Side-chain changes in a minibinder against a bacterial OsmC family peroxiredoxin

Target sequence: MRAVLELLDGAMRLAGRNERGQLTYFDADPSVGGNDTAARPLEVFLQAMMACTAMDVLSIVRKKRKTVTAFRLTADAERASEHPRVFRRIHLRYELTSPDATEQDLQRAIELSQSTYCSASIMVRRSGCEITWEAHLLRPTASDSPVASGDVHGR

Starting binder sequence: NHILDLPNMSLDEATDFLVKNGVTESELLEIFRASEGFSIEQLELVKDAFVEALFQTQHKPDSKDRAELLRLFDRAIDYFNRELVRRGAYQ

This is the structural model for those sequences.
Amino acid sequence: MRAVLELLDGAMRLAGRNERGQLTYFDADPSVGGNDTAARPLEVFLQAMMACTAMDVLSIVRKKRKTVTAFRLTADAERASEHPRVFRRIHLRYELTSPDATEQDLQRAIELSQSTYCSASIMVRRSGCEITWEAHLLRPTASDSPVASGDVHGR
Amino acid sequence: NHILDLPNMSLDEATDFLVKNGVTESELLEIFRASEGFSIEQLELVKDAFVEALFQTQHKPDSKDRAELLRLFDRAIDYFNRELVRRGAYQ
């Protein structure tokens, strides 16, 4: 794996580029010479960890042939008060909307991700950070589900 | 120690069996025939074991053997999901 990072302006705006040419943008707070034009490095780091575990969960649920109507992951992170200001606690709230997945499907998918497959979460935990999580299964409403065009006209 | 024992294992045992031993096409056909006698709970257990074995096997280094196992595991998941739908497990 290889990445290149380049300065884009006279301040702190950076673009990272992977081997496929895909870009990720970073900036800094104005108090430290940035212009707040993109997420900060630790914000992207947290979001990268979230994306890693989200993709595990989505993959496992879909491999069970369950339908994903919506997915949301929220993280609340606490950082150390002193330098280095590392993540000390991260709480993950997984919300899956599905007409046919079960609570156990979601909980098992999260367990597999967090225990074994999410490299980012495992690296963060090995640093001494506590990671906790909760799982919420939601059912689609009528507006969330595909509706045949006849349902609008053919009541 | 046989593929027909899967519905009587725990999920972890069935997953470990599939990851350790793999599966052949003839073994799949054998368990597909036997699945007529499985309960809905046994069908769900066997499907979930193939899903978890597929997910674990995806994280292994690429090889022809890996690609063939992924194909066979995916075929099993499709079969058992169709059986579960046919029996009304998802109504």

The site on the peroxiredoxin is rich in positive charge. It includes target I60, K63, K64, D105, R108, L112 and Y117 in helices, and target R65 and K66 in a loop. The 91-residue binder meets it mainly through helices 4 and 5. All structures and binding effects described here are computed, not measured. Every change is made in the binder, and each variant is built on and compared with the current lead, initially the starting design.

D12→Q replaces a helix 2 aspartate that forms a salt bridge with target R108. The variant is predicted to engage the target about as strongly as the current lead, and is not kept. Q12 hydrogen-bonds to the same arginine, suggesting that a neutral polar partner can stand in for the charge.

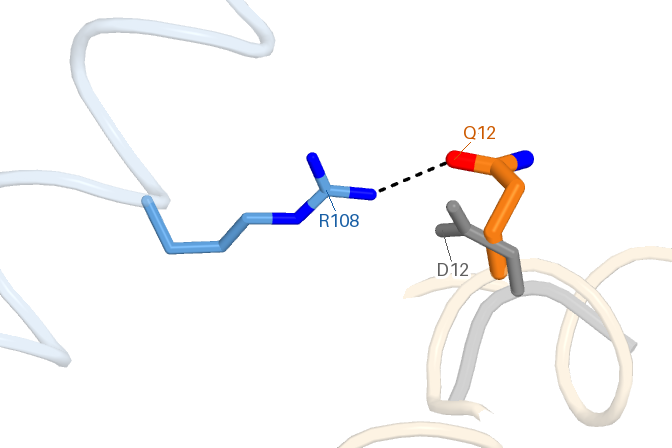
D12→Q beside target R108, with the old side chain in gray, the new one in orange and target residues in blue. The close-ups each come from a single predicted structure, whose polar contacts are dashed; the text goes by what most predictions agree on, which may be fewer bonds.

L11→P + E52→D alters a helix 2 leucine that grazes target R108 and a helix 4 glutamate that forms a salt bridge with that arginine and lies against target L112. The modelled interaction loses strength, and the pair is dropped. No reliable pose emerges. Proline may disturb the helix and aspartate may be too short for the bridge, but the effects cannot be separated.

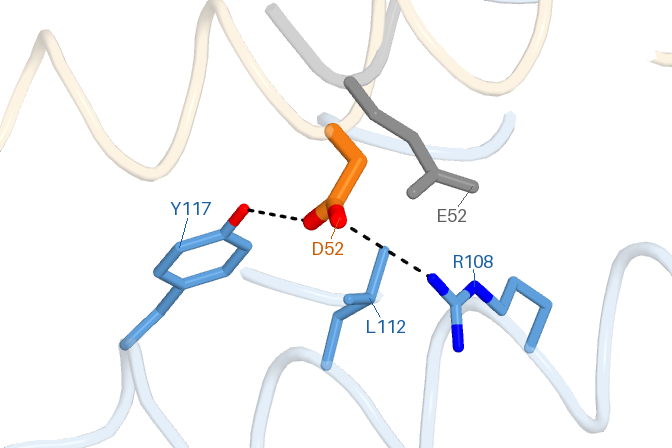
E52→D with target R108, L112 and Y117.

E52→P + L54→R replaces the same glutamate and a helix 4 leucine resting against target K63. Predicted binding is lower, and the current lead stands. The binder's placement is uncertain. Proline would remove the salt bridge and could bend the main interface helix, while arginine would bring positive charge next to a lysine.

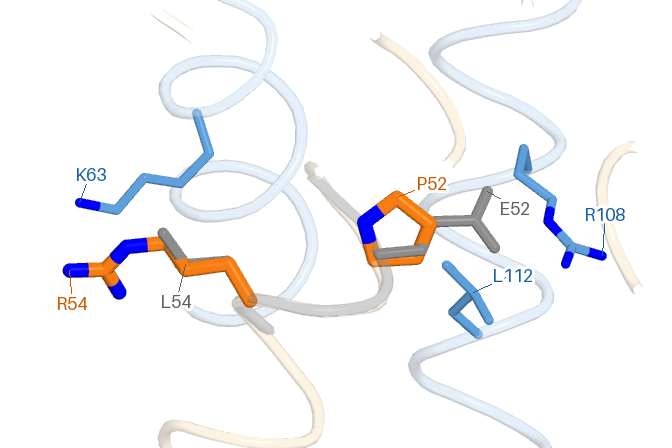
E52→P + L54→R overlaid on the current lead's pose, with target K63, R108 and L112.

F55→I changes a helix 4 phenylalanine in contact with target D56, I60 and Y117. The variant is predicted to bind more strongly and becomes the current lead. I55 keeps target I60 and Y117, leaves target D56 and picks up target K63. A smaller, branched hydrophobic group probably fits this patch better than the ring does.

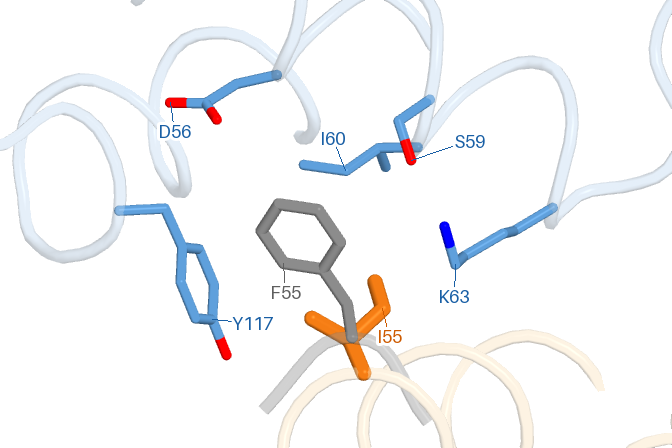
F55→I among target D56, S59, I60, K63 and Y117.

I31→L affects a helix 3 residue with no persistent target contact. The computed interaction keeps roughly its strength, and I31 stays. Leucine also sits away from the target, so this conservative exchange presumably has little to act on.

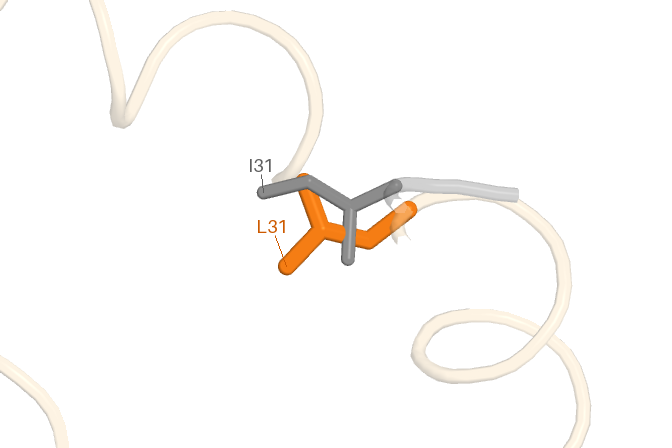
I31→L, with no target residue near enough to draw.

Y90→W replaces a loop tyrosine near the binder's C terminus that leans on target K66. Binding is predicted to be lower, so tyrosine is retained. W90 makes no lasting contact with the target, perhaps because the larger ring system cannot settle against the lysine in the same way.

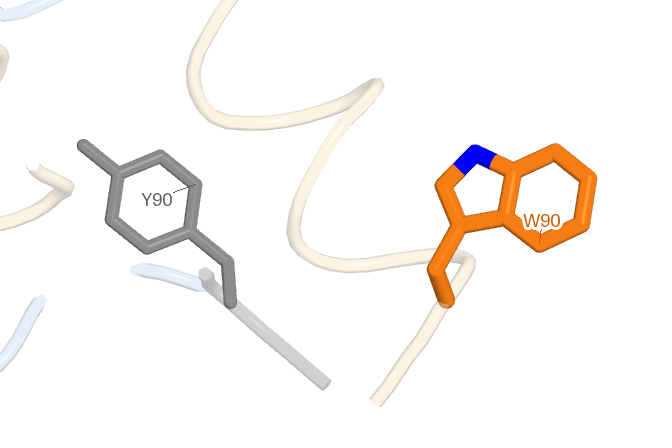
Y90→W with the old binder overlaid on the new pose and no target residue near enough to draw.

K47→R changes a helix 4 lysine that hydrogen-bonds to the backbone of target K64 and lies close to the like charge of target K66. The variant is predicted to engage the target far less strongly and is discarded. It has no dependable pose. Since the charge is unchanged, shape is the likelier cause: the broad guanidinium group may not fit where the lysine's amine meets the backbone.

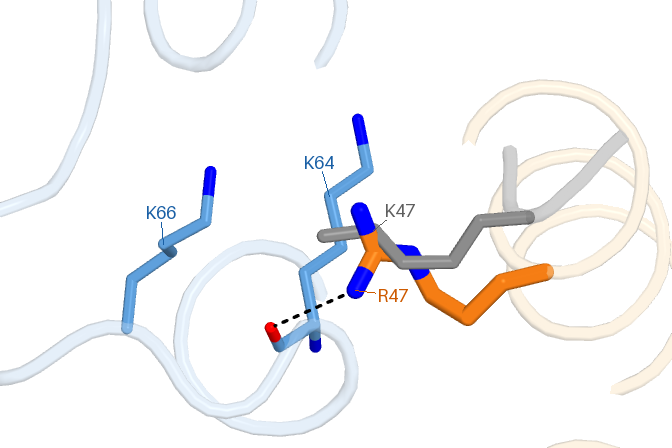
K47→R beside target K64 and K66.

Q58→W + N81→W replaces a helix 4 glutamine that only brushes target K63 and a helix 5 asparagine lying against target R65. The predicted interaction loses a great deal of strength, and neither change is kept. The complex cannot be modelled with confidence. Either bulky tryptophan could crowd the interface.

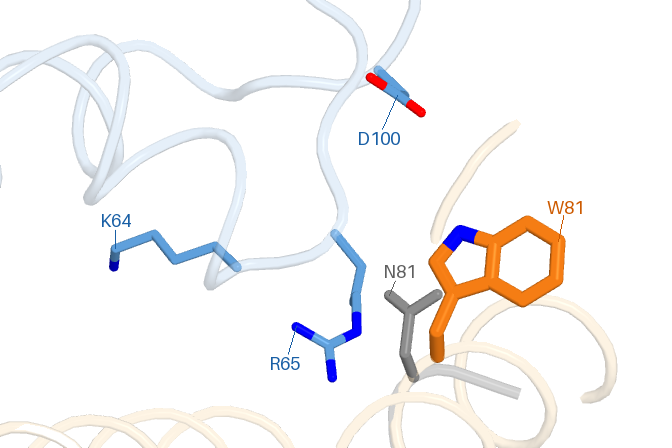
N81→W overlaid on the current lead's pose, with target K64, R65 and D100.

D48→S + Y90→H alters a helix 4 aspartate, which forms a salt bridge with target K64 but sits near the like charge of target D105, and the tyrosine on target K66. Computed binding is far lower, and the current lead is unchanged. No trustworthy pose is found. Histidine may replace the tyrosine's packing poorly, though this pair cannot show which change is responsible.

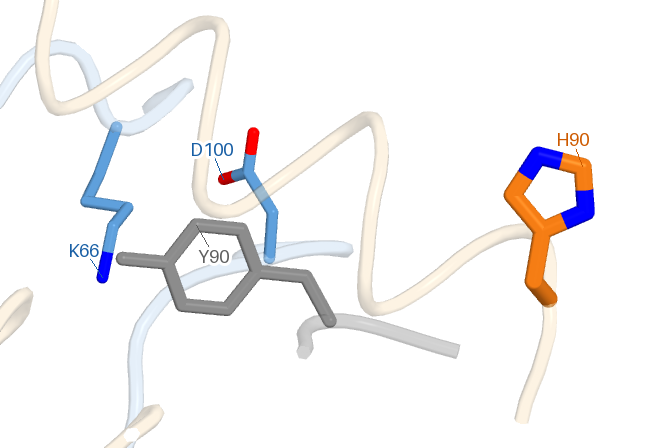
Y90→H overlaid on the current lead's pose, with target K66 and D100.

E52→R + D78→E changes the glutamate paired with target R108 and a helix 5 aspartate paired with target R65. The variant is expected to bind far less strongly and is set aside. Its position on the target is unresolved. Reversing the charge opposite an arginine is the more obvious suspect, although lengthening the acid at binder position 78 may also matter.

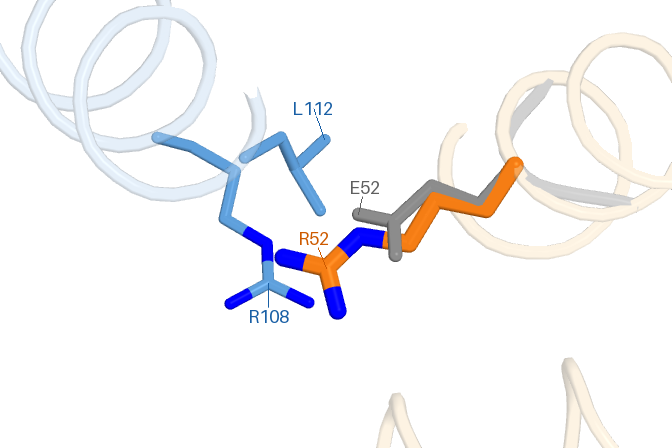
E52→R overlaid on the current lead's pose, with target R108 and L112.

V51→A + N81→H replaces a helix 4 valine pressed against target K63 and K64, and the asparagine on target R65. The modelled interaction gains strength, and both changes enter the current lead. A51 touches target K64, and H81 maintains the contact with target R65. Binder D48 now packs against target K64 without its salt bridge, while binder E52 gains both packing and a salt bridge with that lysine. Alanine may give the lysine room to reach the glutamate, and histidine offers the arginine a compact polar ring, but neither can be credited alone.

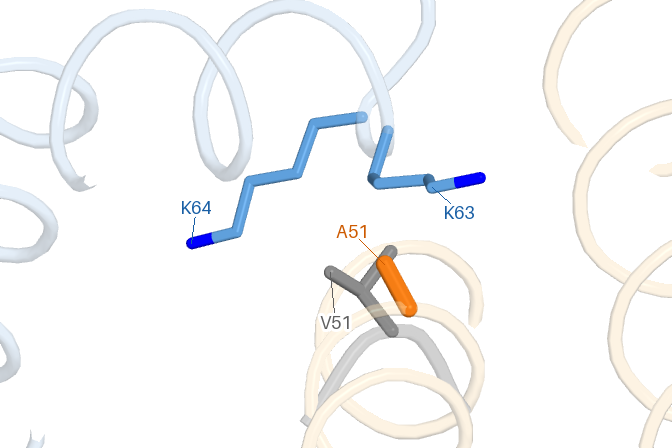
V51→A beside target K63 and K64.

L54→Y changes the leucine resting on target K63. Predicted binding is higher, and this variant becomes the current lead. Y54 stays on the lysine, which now also contacts binder A51 and I77 and forms a salt bridge with binder D74. The aromatic face probably supports the lysine's long side chain and steers its charged tip toward helix 5.

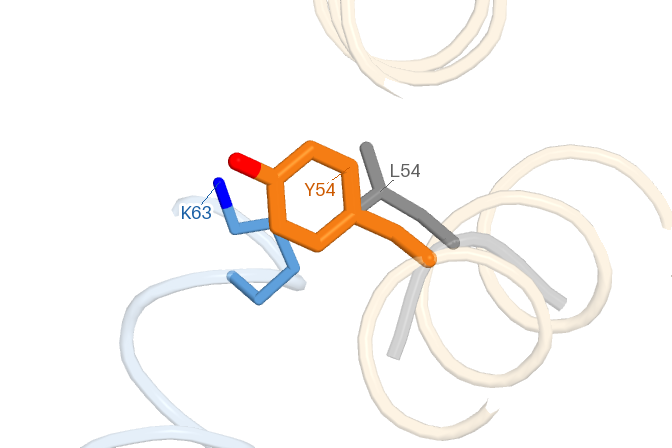
L54→Y beside target K63.

D12→F + H81→F replaces the aspartate bridging to target R108 and the histidine against target R65. The variant is predicted to engage the target much less strongly and is not adopted. F12 has no stable target contact, whereas F81 still lies on target R65. Losing a polar partner for target R108 is a plausible cause, consistent with the tolerance of glutamine there, but a cost from F81 cannot be excluded.

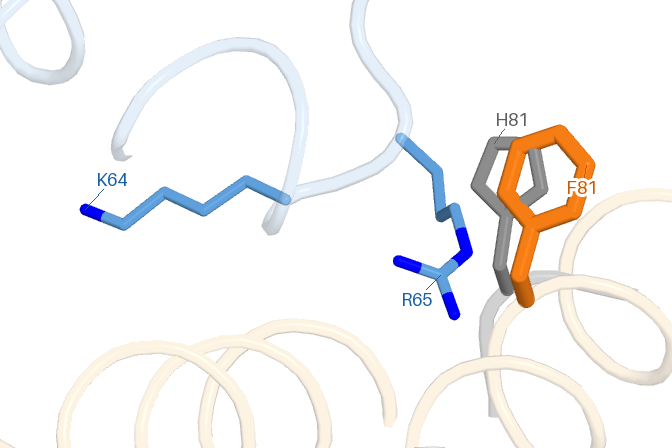
H81→F beside target K64 and R65.

L11→Y alters the helix 2 leucine, which in the current lead packs against target R108. The computed interaction weakens sharply, so leucine stays. Y11 still touches the arginine, but binder E52 loses its packing there along with its packing and salt bridge to target K64. The larger ring appears to disturb the arrangement around this glutamate.

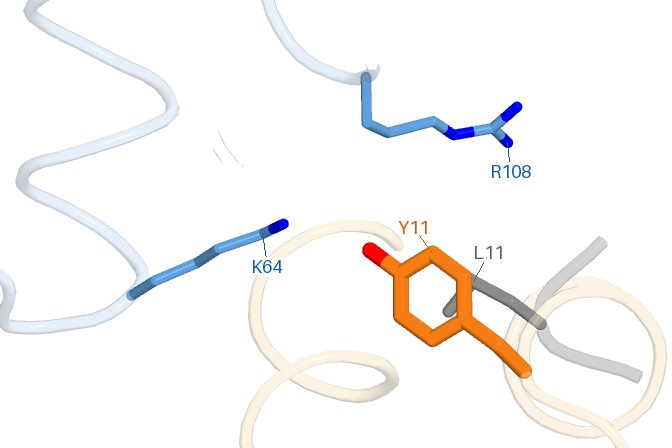
L11→Y with target K64 and R108.

A51→R + Q56→M replaces the alanine against target K63 and K64 and a helix 4 glutamine that just reaches target Y117. Binding is predicted to be far lower, and the pair is rejected. No convincing pose results. A long, positive side chain between two lysines would probably bring both crowding and repulsion, while methionine's contribution is unknown.

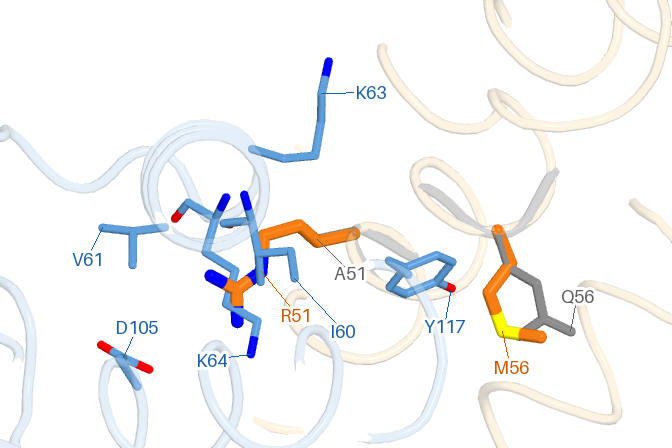
A51→R + Q56→M overlaid on the current lead's pose, with target I60, V61, K63, K64, D105 and Y117.

D48→S + Q56→F changes the aspartate that lies against target K64 and near target D105, and the glutamine at the edge of target Y117. The variant is predicted to bind more strongly and becomes the current lead. S48 keeps the contact with target K64 without placing an acid near target D105. The backbone of F56 hydrogen-bonds to target Y117, and binder K47 gains packing on target K64. Serine also appeared in the much weaker variant with Y90→H, when D48 still held a salt bridge. With that bridge already gone, removing the charge may cost little here, although the gain cannot be assigned to either change.

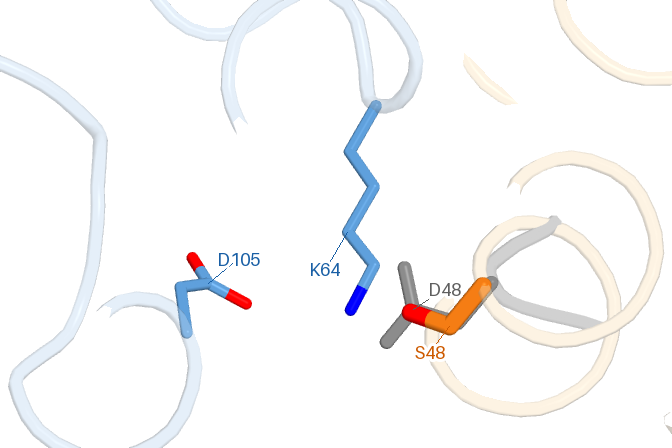
D48→S beside target K64 and D105.

This variant is the best overall, with a confidently modelled interface and predicted binding far above that of the starting design. It carries D48→S + V51→A + L54→Y + F55→I + Q56→F + N81→H.

Final binder sequence: NHILDLPNMSLDEATDFLVKNGVTESELLEIFRASEGFSIEQLELVKSAFAEAYIFTQHKPDSKDRAELLRLFDRAIDYFHRELVRRGAYQ

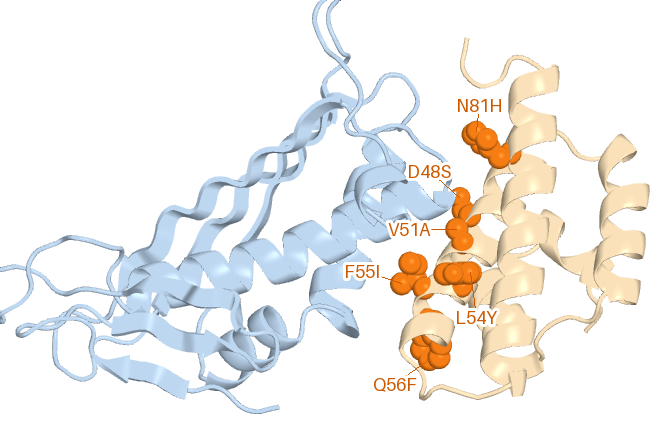
The final complex, with the target in pale blue, the binder in pale orange and side chains that differ from the start as orange spheres.

The predictions favor a binder that packs along the target's lysines and arginines and meets their tips with acids. Binder E52 pairs with target K64 and R108, D74 with target K63 and R65, D78 with target R65, and E44 with target K66. Binder position 12 accepts aspartate or glutamine opposite target R108. The best-supported choices, each tested alone, are isoleucine at binder position 55 against target I60 and Y117, tyrosine at 54 on target K63, lysine at 47 for the backbone of target K64, tyrosine at 90 on target K66, and leucine at 11 beside target R108. Small residues at binder positions 48 and 51, phenylalanine at 56 and histidine at 81 are favored only as parts of pairs.

The predictions disfavor the larger R47, Y11 and W90 in the binder. With less certainty, because the changes came in pairs, they also argue against replacing binder E52, putting proline in interface helices, adding arginine opposite the target's positive charges, and placing bulky hydrophobic rings at binder positions 12, 58 and 81.